Reading minibinder mutations against an AIG2-like protein

The target is a gamma-glutamylcyclotransferase AIG2-like domain-containing protein from Deferribacter, possibly one domain of it: MYEYFFFYGTLRFGCPVSSIILKTAKYITTITLHGNLYLTEDKYPVFVPGSSGTVVGDIFEVPSNLITQLDDYEDINSQYSPYKRVKMIKNNITFWVYAANENFIKQLNKSKKIPSGDWIKFIKKHRHKLVEK

The starting design is an 85-residue minibinder: LLYLAKDIRFLVRQEKKSGNLSEEDIRLIKEIYKKLVELAEKMEKGEITEEELQKSIDEIREIASKIKNKVMKDLFFAIAKFIEN

Folding the sequences together gives this model.
Amino acid sequence: MYEYFFFYGTLRFGCPVSSIILKTAKYITTITLHGNLYLTEDKYPVFVPGSSGTVVGDIFEVPSNLITQLDDYEDINSQYSPYKRVKMIKNNITFWVYAANENFIKQLNKSKKIPSGDWIKFIKKHRHKLVEK
Amino acid sequence: LLYLAKDIRFLVRQEKKSGNLSEEDIRLIKEIYKKLVELAEKMEKGEITEEELQKSIDEIREIASKIKNKVMKDLFFAIAKFIEN
């Protein structure tokens, strides 16, 4: 059994942990969703769906037996978690997303927006700083 | 690089729970973690050259090559490749 997931952060194709946790999953394509990407105090991203803005992410086909590990990795059962797992639809594909929960949205002003909405682009920015800034 | 610390901790916990980490692997993981923290500090300060960055990455790969646990070895090689690109 398989489920589709939209990953926009540390599990994106090309991120280190993705090659380990998603080893048995299949990368399908990269798409965008409307909304904004925010950087938490712990330096990882949270997606807030919306009618505007653009967030880049990858669709993976994920074996259902990985879902418990993914929920544990995203820590969704903790009272301190910024995430809830919800279903969304785009291009006739239904997929899961670890999106901002109500507690995160209430404290949104404590997080900074990632302007590009692209986690990979954002984290590679530090590499360029070493050379010329 | 704080997000990498979370990934390392998560996988160490998973591999310990399964009984798949030796004391030697744990020692090597701690050594790499220390090097990653030092590297992240220098990168944040802008006090690292391209040559120094590559040397640090090569050192991380050297230590990772000694790790027997495949999950952690593969993680550290993936981290090294990611920082290098």

The target site includes a hydrophobic stretch (Pro16, Val17, Ile20, Ile21), Tyr73 between acidic Asp72 and Glu74, and a helix carrying Trp119, Ile123 and Arg127 that leads into a loop with Leu130 and Val131. The binder meets it mainly through helices 1 and 4, and all mutations are in the binder. Every structure here is predicted, and every verdict on binding comes from scoring those models, not from measurement.

Mutant 1. How does Asp7→Glu + Leu75→Phe compare with the starting design? Prediction: Computed binding is about unchanged, so the start stays. In helix 1, the longer Glu7 keeps the hydrogen bond to target Tyr73 and also reaches Thr10. In helix 4, Phe75 adds target Val17 to the Pro16 and Ile20 that leucine covered. Together, these additions bring no clear benefit.

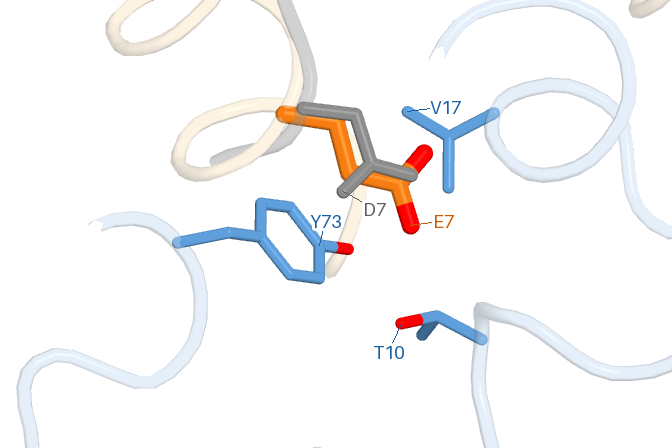
Asp7→Glu beside target Thr10, Val17 and Tyr73, with the old side chain gray, the new one orange and target residues blue. Dashes in these pictures mark polar contacts in a single prediction; the text counts only contacts that most of the models share.

Mutant 2. What does Glu23→Lys + Leu53→Met do? Prediction: It ties with the start and is not kept. Position 23, in helix 2, has no lasting target contact with either charge. In helix 3, Leu53 only grazes target Arg127, while flexible Met53 lies against Arg127 and Leu130, apparently to little effect.

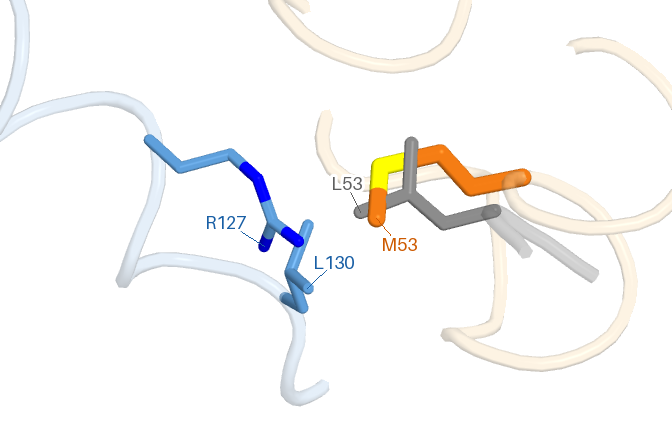
Leu53→Met with target Arg127 and Leu130.

Mutant 3. What follows from Lys6→Arg + Leu75→Phe? Prediction: The pair is predicted to strengthen binding and becomes the best design so far. Lys6 rests against target Tyr44. Arg6 keeps that contact, adds packing and a hydrogen bond with Tyr73, and forms a salt bridge with Glu74. Its flat, charged guanidinium group suits such aromatic and acidic neighbors. Phe75 again reaches target Val17, while binder Phe10 loses Gln69. Since Phe75 also appears in a tied mutant, arginine is the likelier contributor, though it is not tested alone.

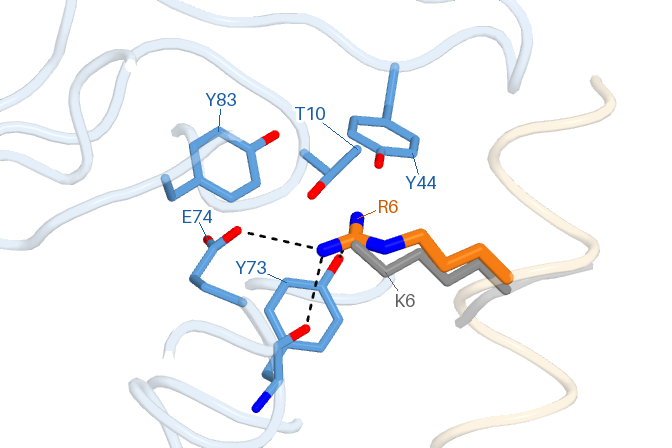
Lys6→Arg among target Tyr44, Tyr73 and Glu74.

Mutant 4. How does Leu11→Asn + Phe82→Asp fare? Prediction: Computed binding goes down sharply, and the pair is dropped. No reliable pose emerges. In the best design so far, Leu11 brushes target Val17 and Ile20, while Phe82, in helix 4, spans Gly14, Cys15, Pro16, Ile123 and Lys124. Polar replacements probably suit these largely nonpolar surfaces poorly.

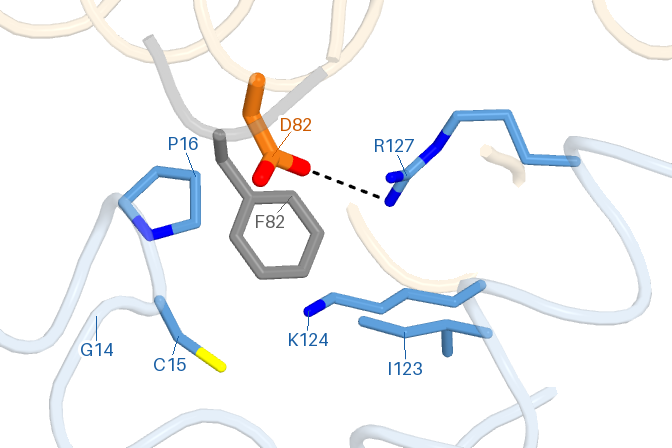
Phe82→Asp with target Gly14, Cys15, Pro16, Ile123 and Lys124.

Mutant 5. What about Leu2→Thr + Arg6→Tyr + Phe82→Ile? Prediction: This mutant is far inferior by the score and is discarded. The binder shifts, and position 2 moves from target Lys43 to Val131 and Glu132. Tyr6 hydrogen-bonds to the target Tyr73 backbone but, being uncharged, cannot keep the Glu74 salt bridge. Ile82 retains only Cys15 and Pro16 of the ring's partners.

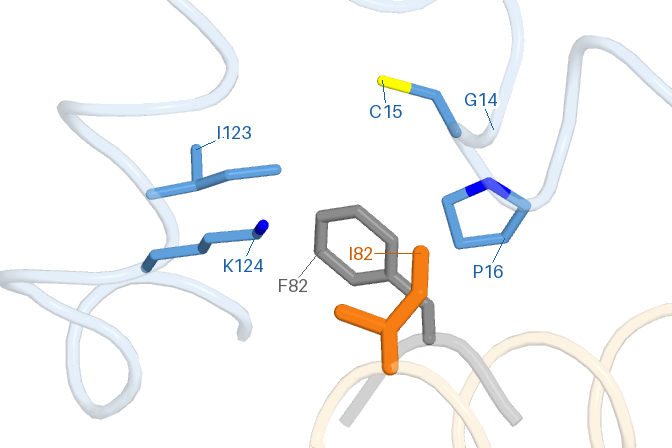
Phe82→Ile near target Cys15, Pro16 and Ile123.

Mutant 6. Does Glu50→Lys + Leu53→Ile change anything? Prediction: Computed binding holds roughly level, and the best design so far stands. Both helix 3 positions let go of target Arg127, ending the Glu50 salt bridge and the Leu53 packing. This suggests that neither contact carries much of the interface.

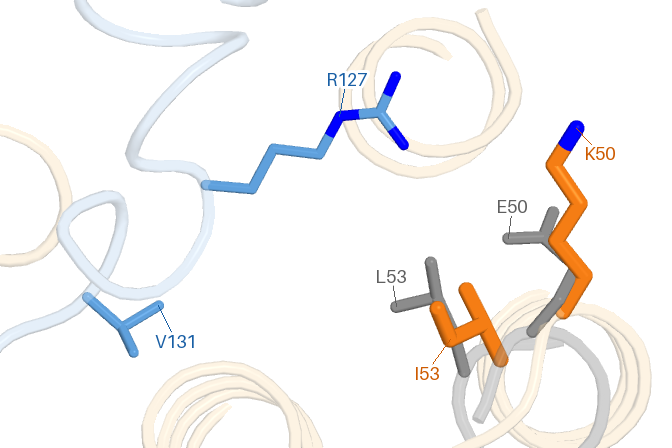
Glu50→Lys + Leu53→Ile near target Arg127 and Val131.

Mutant 7. What happens with Phe10→Val + Phe75→Val? Prediction: The pair is predicted to weaken binding greatly and is set aside. In helix 1, Phe10 covers target Ile21, Asp72 and Tyr73, but Val10 reaches only Tyr73. Val75 keeps Ile20 and loses Pro16 and Val17. Valine is hydrophobic but seems too short to replace these rings.

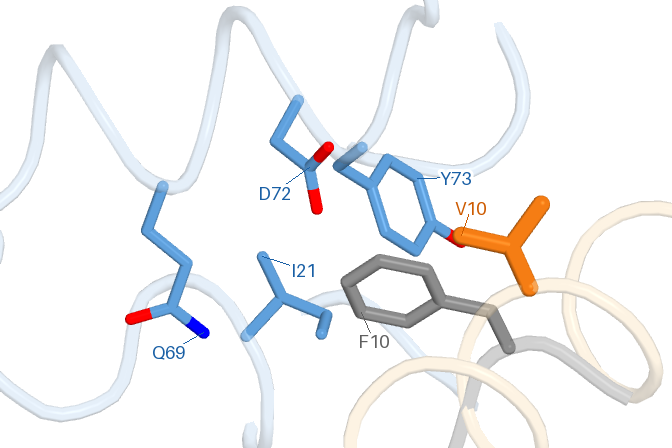
Phe10→Val with target Ile21, Asp72 and Tyr73.

Mutant 8. Where does Phe10→Leu + Ile79→Phe + Phe82→Leu land? Prediction: It is much inferior by the score and is not carried forward. Leu10 holds only target Tyr73, and Leu82 only Pro16. Phe79, though larger than isoleucine, merely skims the target Pro16 that Ile79 packed against. Shape and placement appear to matter beyond hydrophobicity.

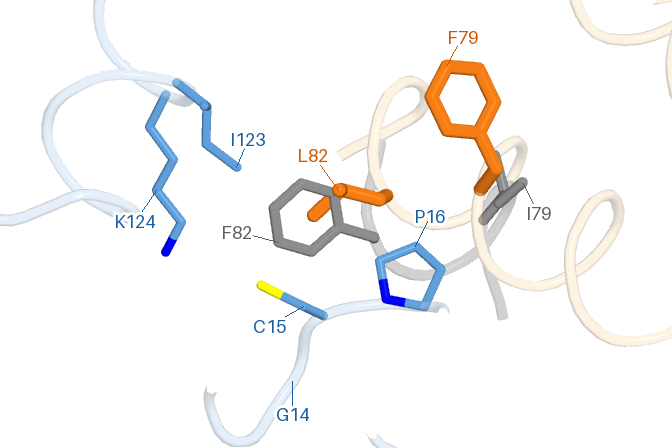
Phe82→Leu + Ile79→Phe around target Cys15, Pro16 and Ile123.

Mutant 9. What is the effect of Phe10→Arg + Gly46→Pro? Prediction: Computed binding goes down, so neither mutation is kept. In a shifted pose, Arg10 stays on target Tyr73 and forms a salt bridge with Asp75, but leaves Ile21 and Asp72. Pro46, in a loop, loses glycine's faint contact with target Leu130. The charge pair may not repay the lost packing, and proline could also constrain the loop.

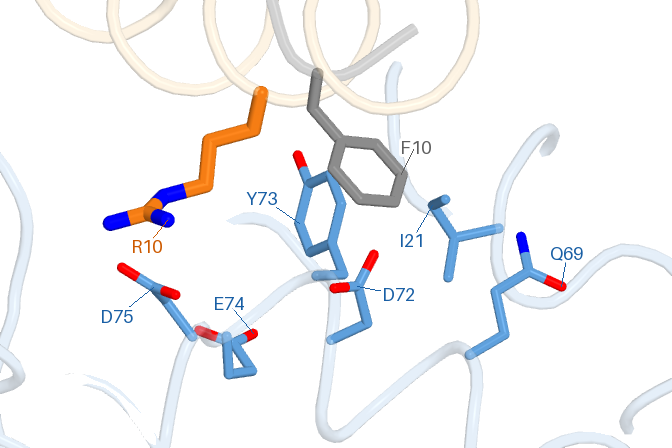
Phe10→Arg with target Ile21, Asp72, Tyr73 and Asp75.

Mutant 10. How does Gln14→Met + Asp74→Trp + Phe82→Leu perform? Prediction: A large drop in computed binding rules it out. Nonpolar Met14 gives up the hydrogen bond from helix 1 to target Gln69. Trp74 lies on target Pro16, Ser19 and Ile20, where aspartate hardly reached, but Leu82 keeps only Pro16 and Ile123. The added aromatic surface does not rescue the combination.

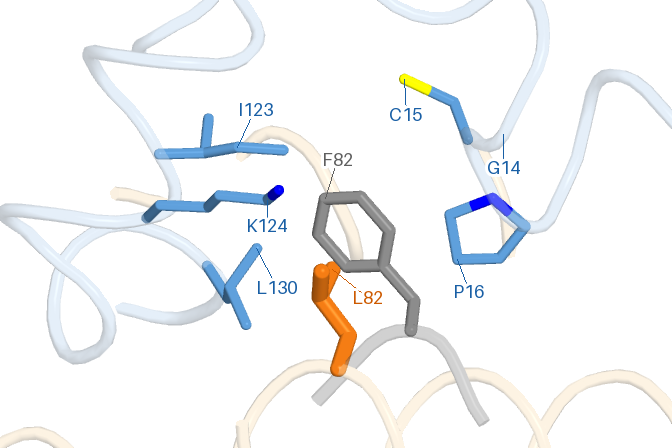
Phe82→Leu beside target Cys15, Pro16, Ile123 and Lys124.

Mutant 11. What comes of Asp7→Glu + Glu44→Leu + Asp74→Asn? Prediction: The trio is predicted to weaken binding substantially and is dropped. Glu7 preserves the bond to target Tyr73, and position 74 still just grazes Ile20. In helix 2, Leu44 trades a hydrogen bond with target His126 for packing on His128, and the pose shifts. Glu7 is tolerated in mutant 1, so the other mutations are plausible causes, but none is isolated.

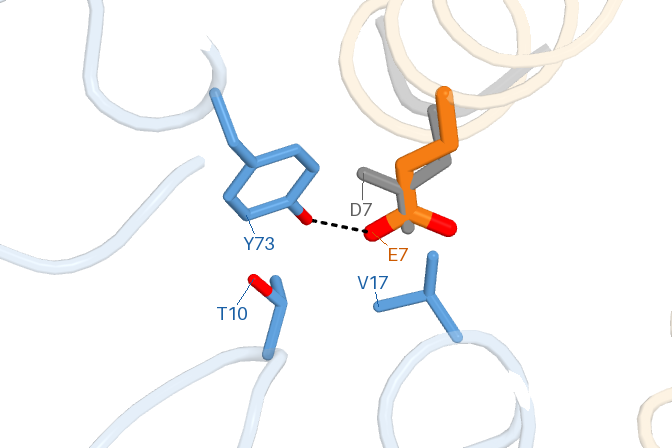
Asp7→Glu near target Thr10, Val17 and Tyr73.

Mutant 12. How does Leu2→Asn + Val71→Tyr + Ile83→Val rank? Prediction: It is inferior by the score and is passed over. Asn2 still meets target Lys43. In helix 4, position 71 remains at the fringe of target Ile20, and position 83 keeps its backbone hydrogen bond to Arg127. These contacts leave the decline unexplained.

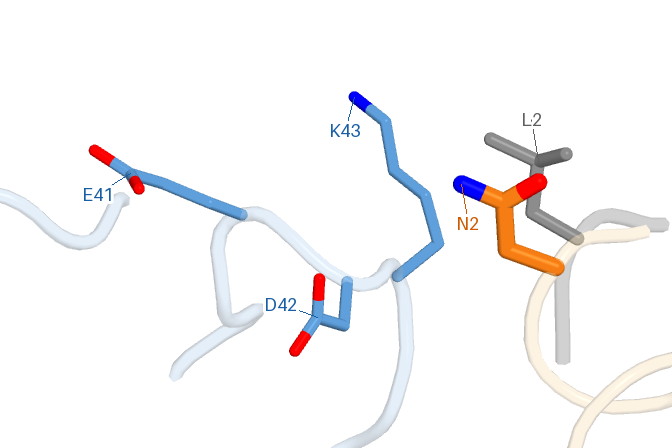
Leu2→Asn beside target Glu41, Asp42 and Lys43.

Mutant 13. What does Leu2→Asn + Asp7→Leu + Phe75→Tyr yield? Prediction: Computed binding goes down steeply, and the mutant is discarded. The model finds no trustworthy pose. Leucine cannot make Asp7's side-chain hydrogen bond to target Tyr73, and Tyr75 would bring a hydroxyl toward nonpolar Pro16, Val17 and Ile20. Either could contribute, as could Asn2.

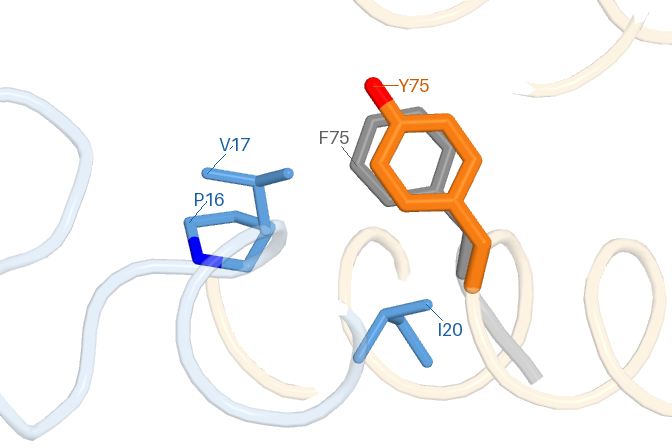
Phe75→Tyr with target Pro16, Val17 and Ile20.

Mutant 14. And Ala78→Trp + Phe82→Leu + Ile83→Tyr, all in helix 4? Prediction: By the score it is far inferior, so nothing is kept. Ala78 touches only target Pro16, whereas Trp78 reaches Cys15, Pro16, Ile123 and the Gly14 backbone, much of Phe82's former ground. The pose shifts, Leu82 moves toward target Arg127 and Leu130, and Tyr83 lies against Arg127. The added bulk may displace the binder, as Arg6 loses its packing on target Tyr73 and Phe75 leaves Val17.

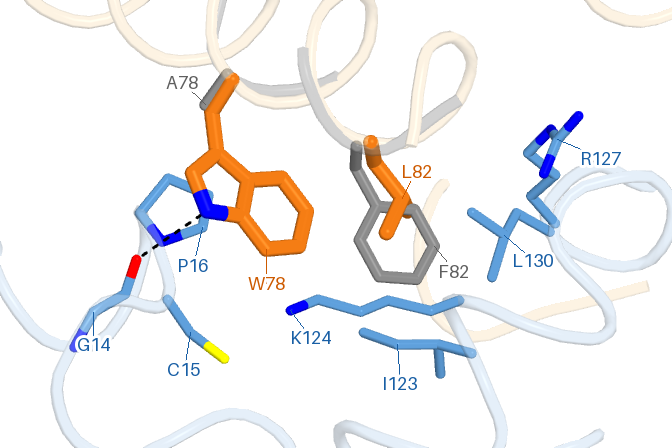
Phe82→Leu + Ala78→Trp near target Pro16, Ile123 and Arg127, with the old binder laid onto the new pose.

Mutant 15. What results from Ile48→Ala + Glu52→Gln + Ile79→Val? Prediction: Computed binding goes up, and all three mutations enter the best design so far. In the loop before helix 3, Ile48 packs against target Leu130, whereas Ala48 makes a backbone-to-backbone hydrogen bond with Val131. The smaller side chain may let the two chains approach. Position 52 has no stable target contact before or after, and Val79 stays on Pro16. Credit cannot be divided among them.

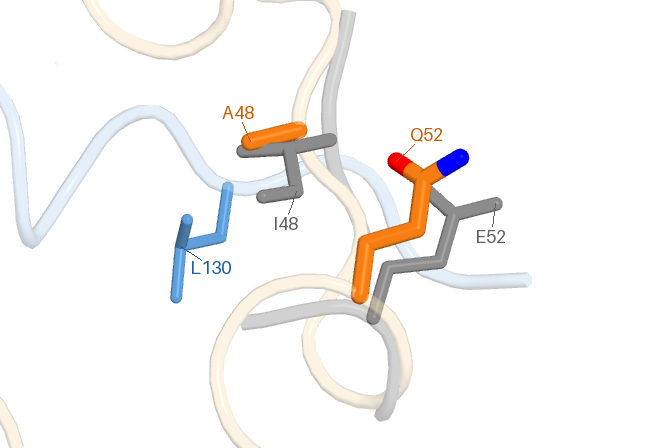
Ile48→Ala + Glu52→Gln with target Leu130.

Mutant 16. What does Tyr3→Ser + Phe75→Met bring? Prediction: The pair is predicted to weaken binding and is not adopted. In helix 1, Tyr3 lies against target Trp119 and Ile123, while little Ser3 only brushes Lys43 and Leu130. Met75 keeps all of phenylalanine's partners. The pose shifts, and binder Arg6 loses its salt bridge with target Glu74. Removal of the Tyr3 ring is the likelier cause, though it is not isolated.

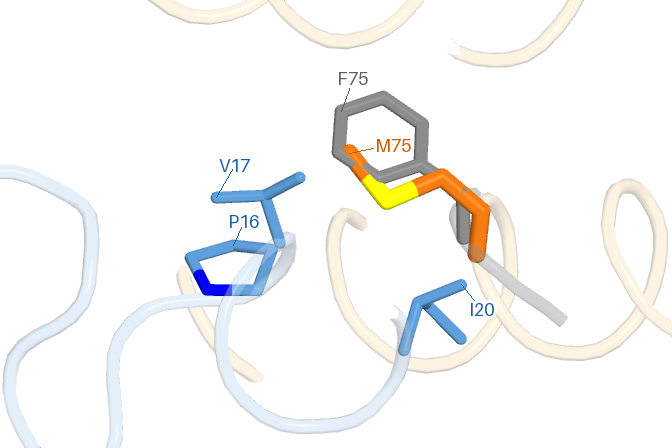
Phe75→Met against target Pro16, Val17 and Ile20.

The overall best is mutant 15, far superior to the start by the score, with a confidently predicted interface. It carries Lys6→Arg + Ile48→Ala + Glu52→Gln + Leu75→Phe + Ile79→Val.

Final sequence: LLYLARDIRFLVRQEKKSGNLSEEDIRLIKEIYKKLVELAEKMEKGEATEEQLQKSIDEIREIASKIKNKVMKDFFFAVAKFIEN

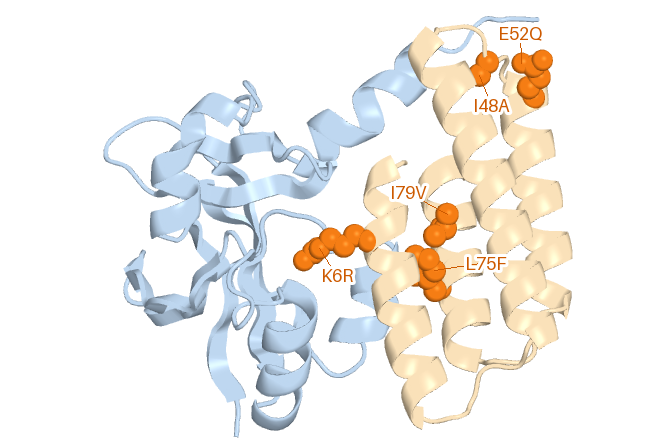
The final complex, with the target pale blue, the binder pale orange and side chains that differ from the start as orange spheres.

What does this target want from a binder? Since the mutations always come in groups, preferences at single positions remain inferences. The predictions favor aromatic rings: Tyr3 on target Trp119 and Ile123, Phe10 on Ile21 and Tyr73, Phe75 on Pro16, Val17 and Ile20, and Phe82 between Pro16 and Ile123. They also favor polar partners along helix 1: Arg6 for target Tyr73 and Glu74, an acid at 7 for Tyr73, and Gln14 for Gln69. Compact side chains suit positions 78 and 79 over target Pro16, and alanine suits 48, whose backbone meets Val131. The Glu50 salt bridge appears dispensable.

The predictions disfavor smaller or charged replacements for Phe10 and Phe82, valine or tyrosine at 75, and bulky rings at 78 or 79.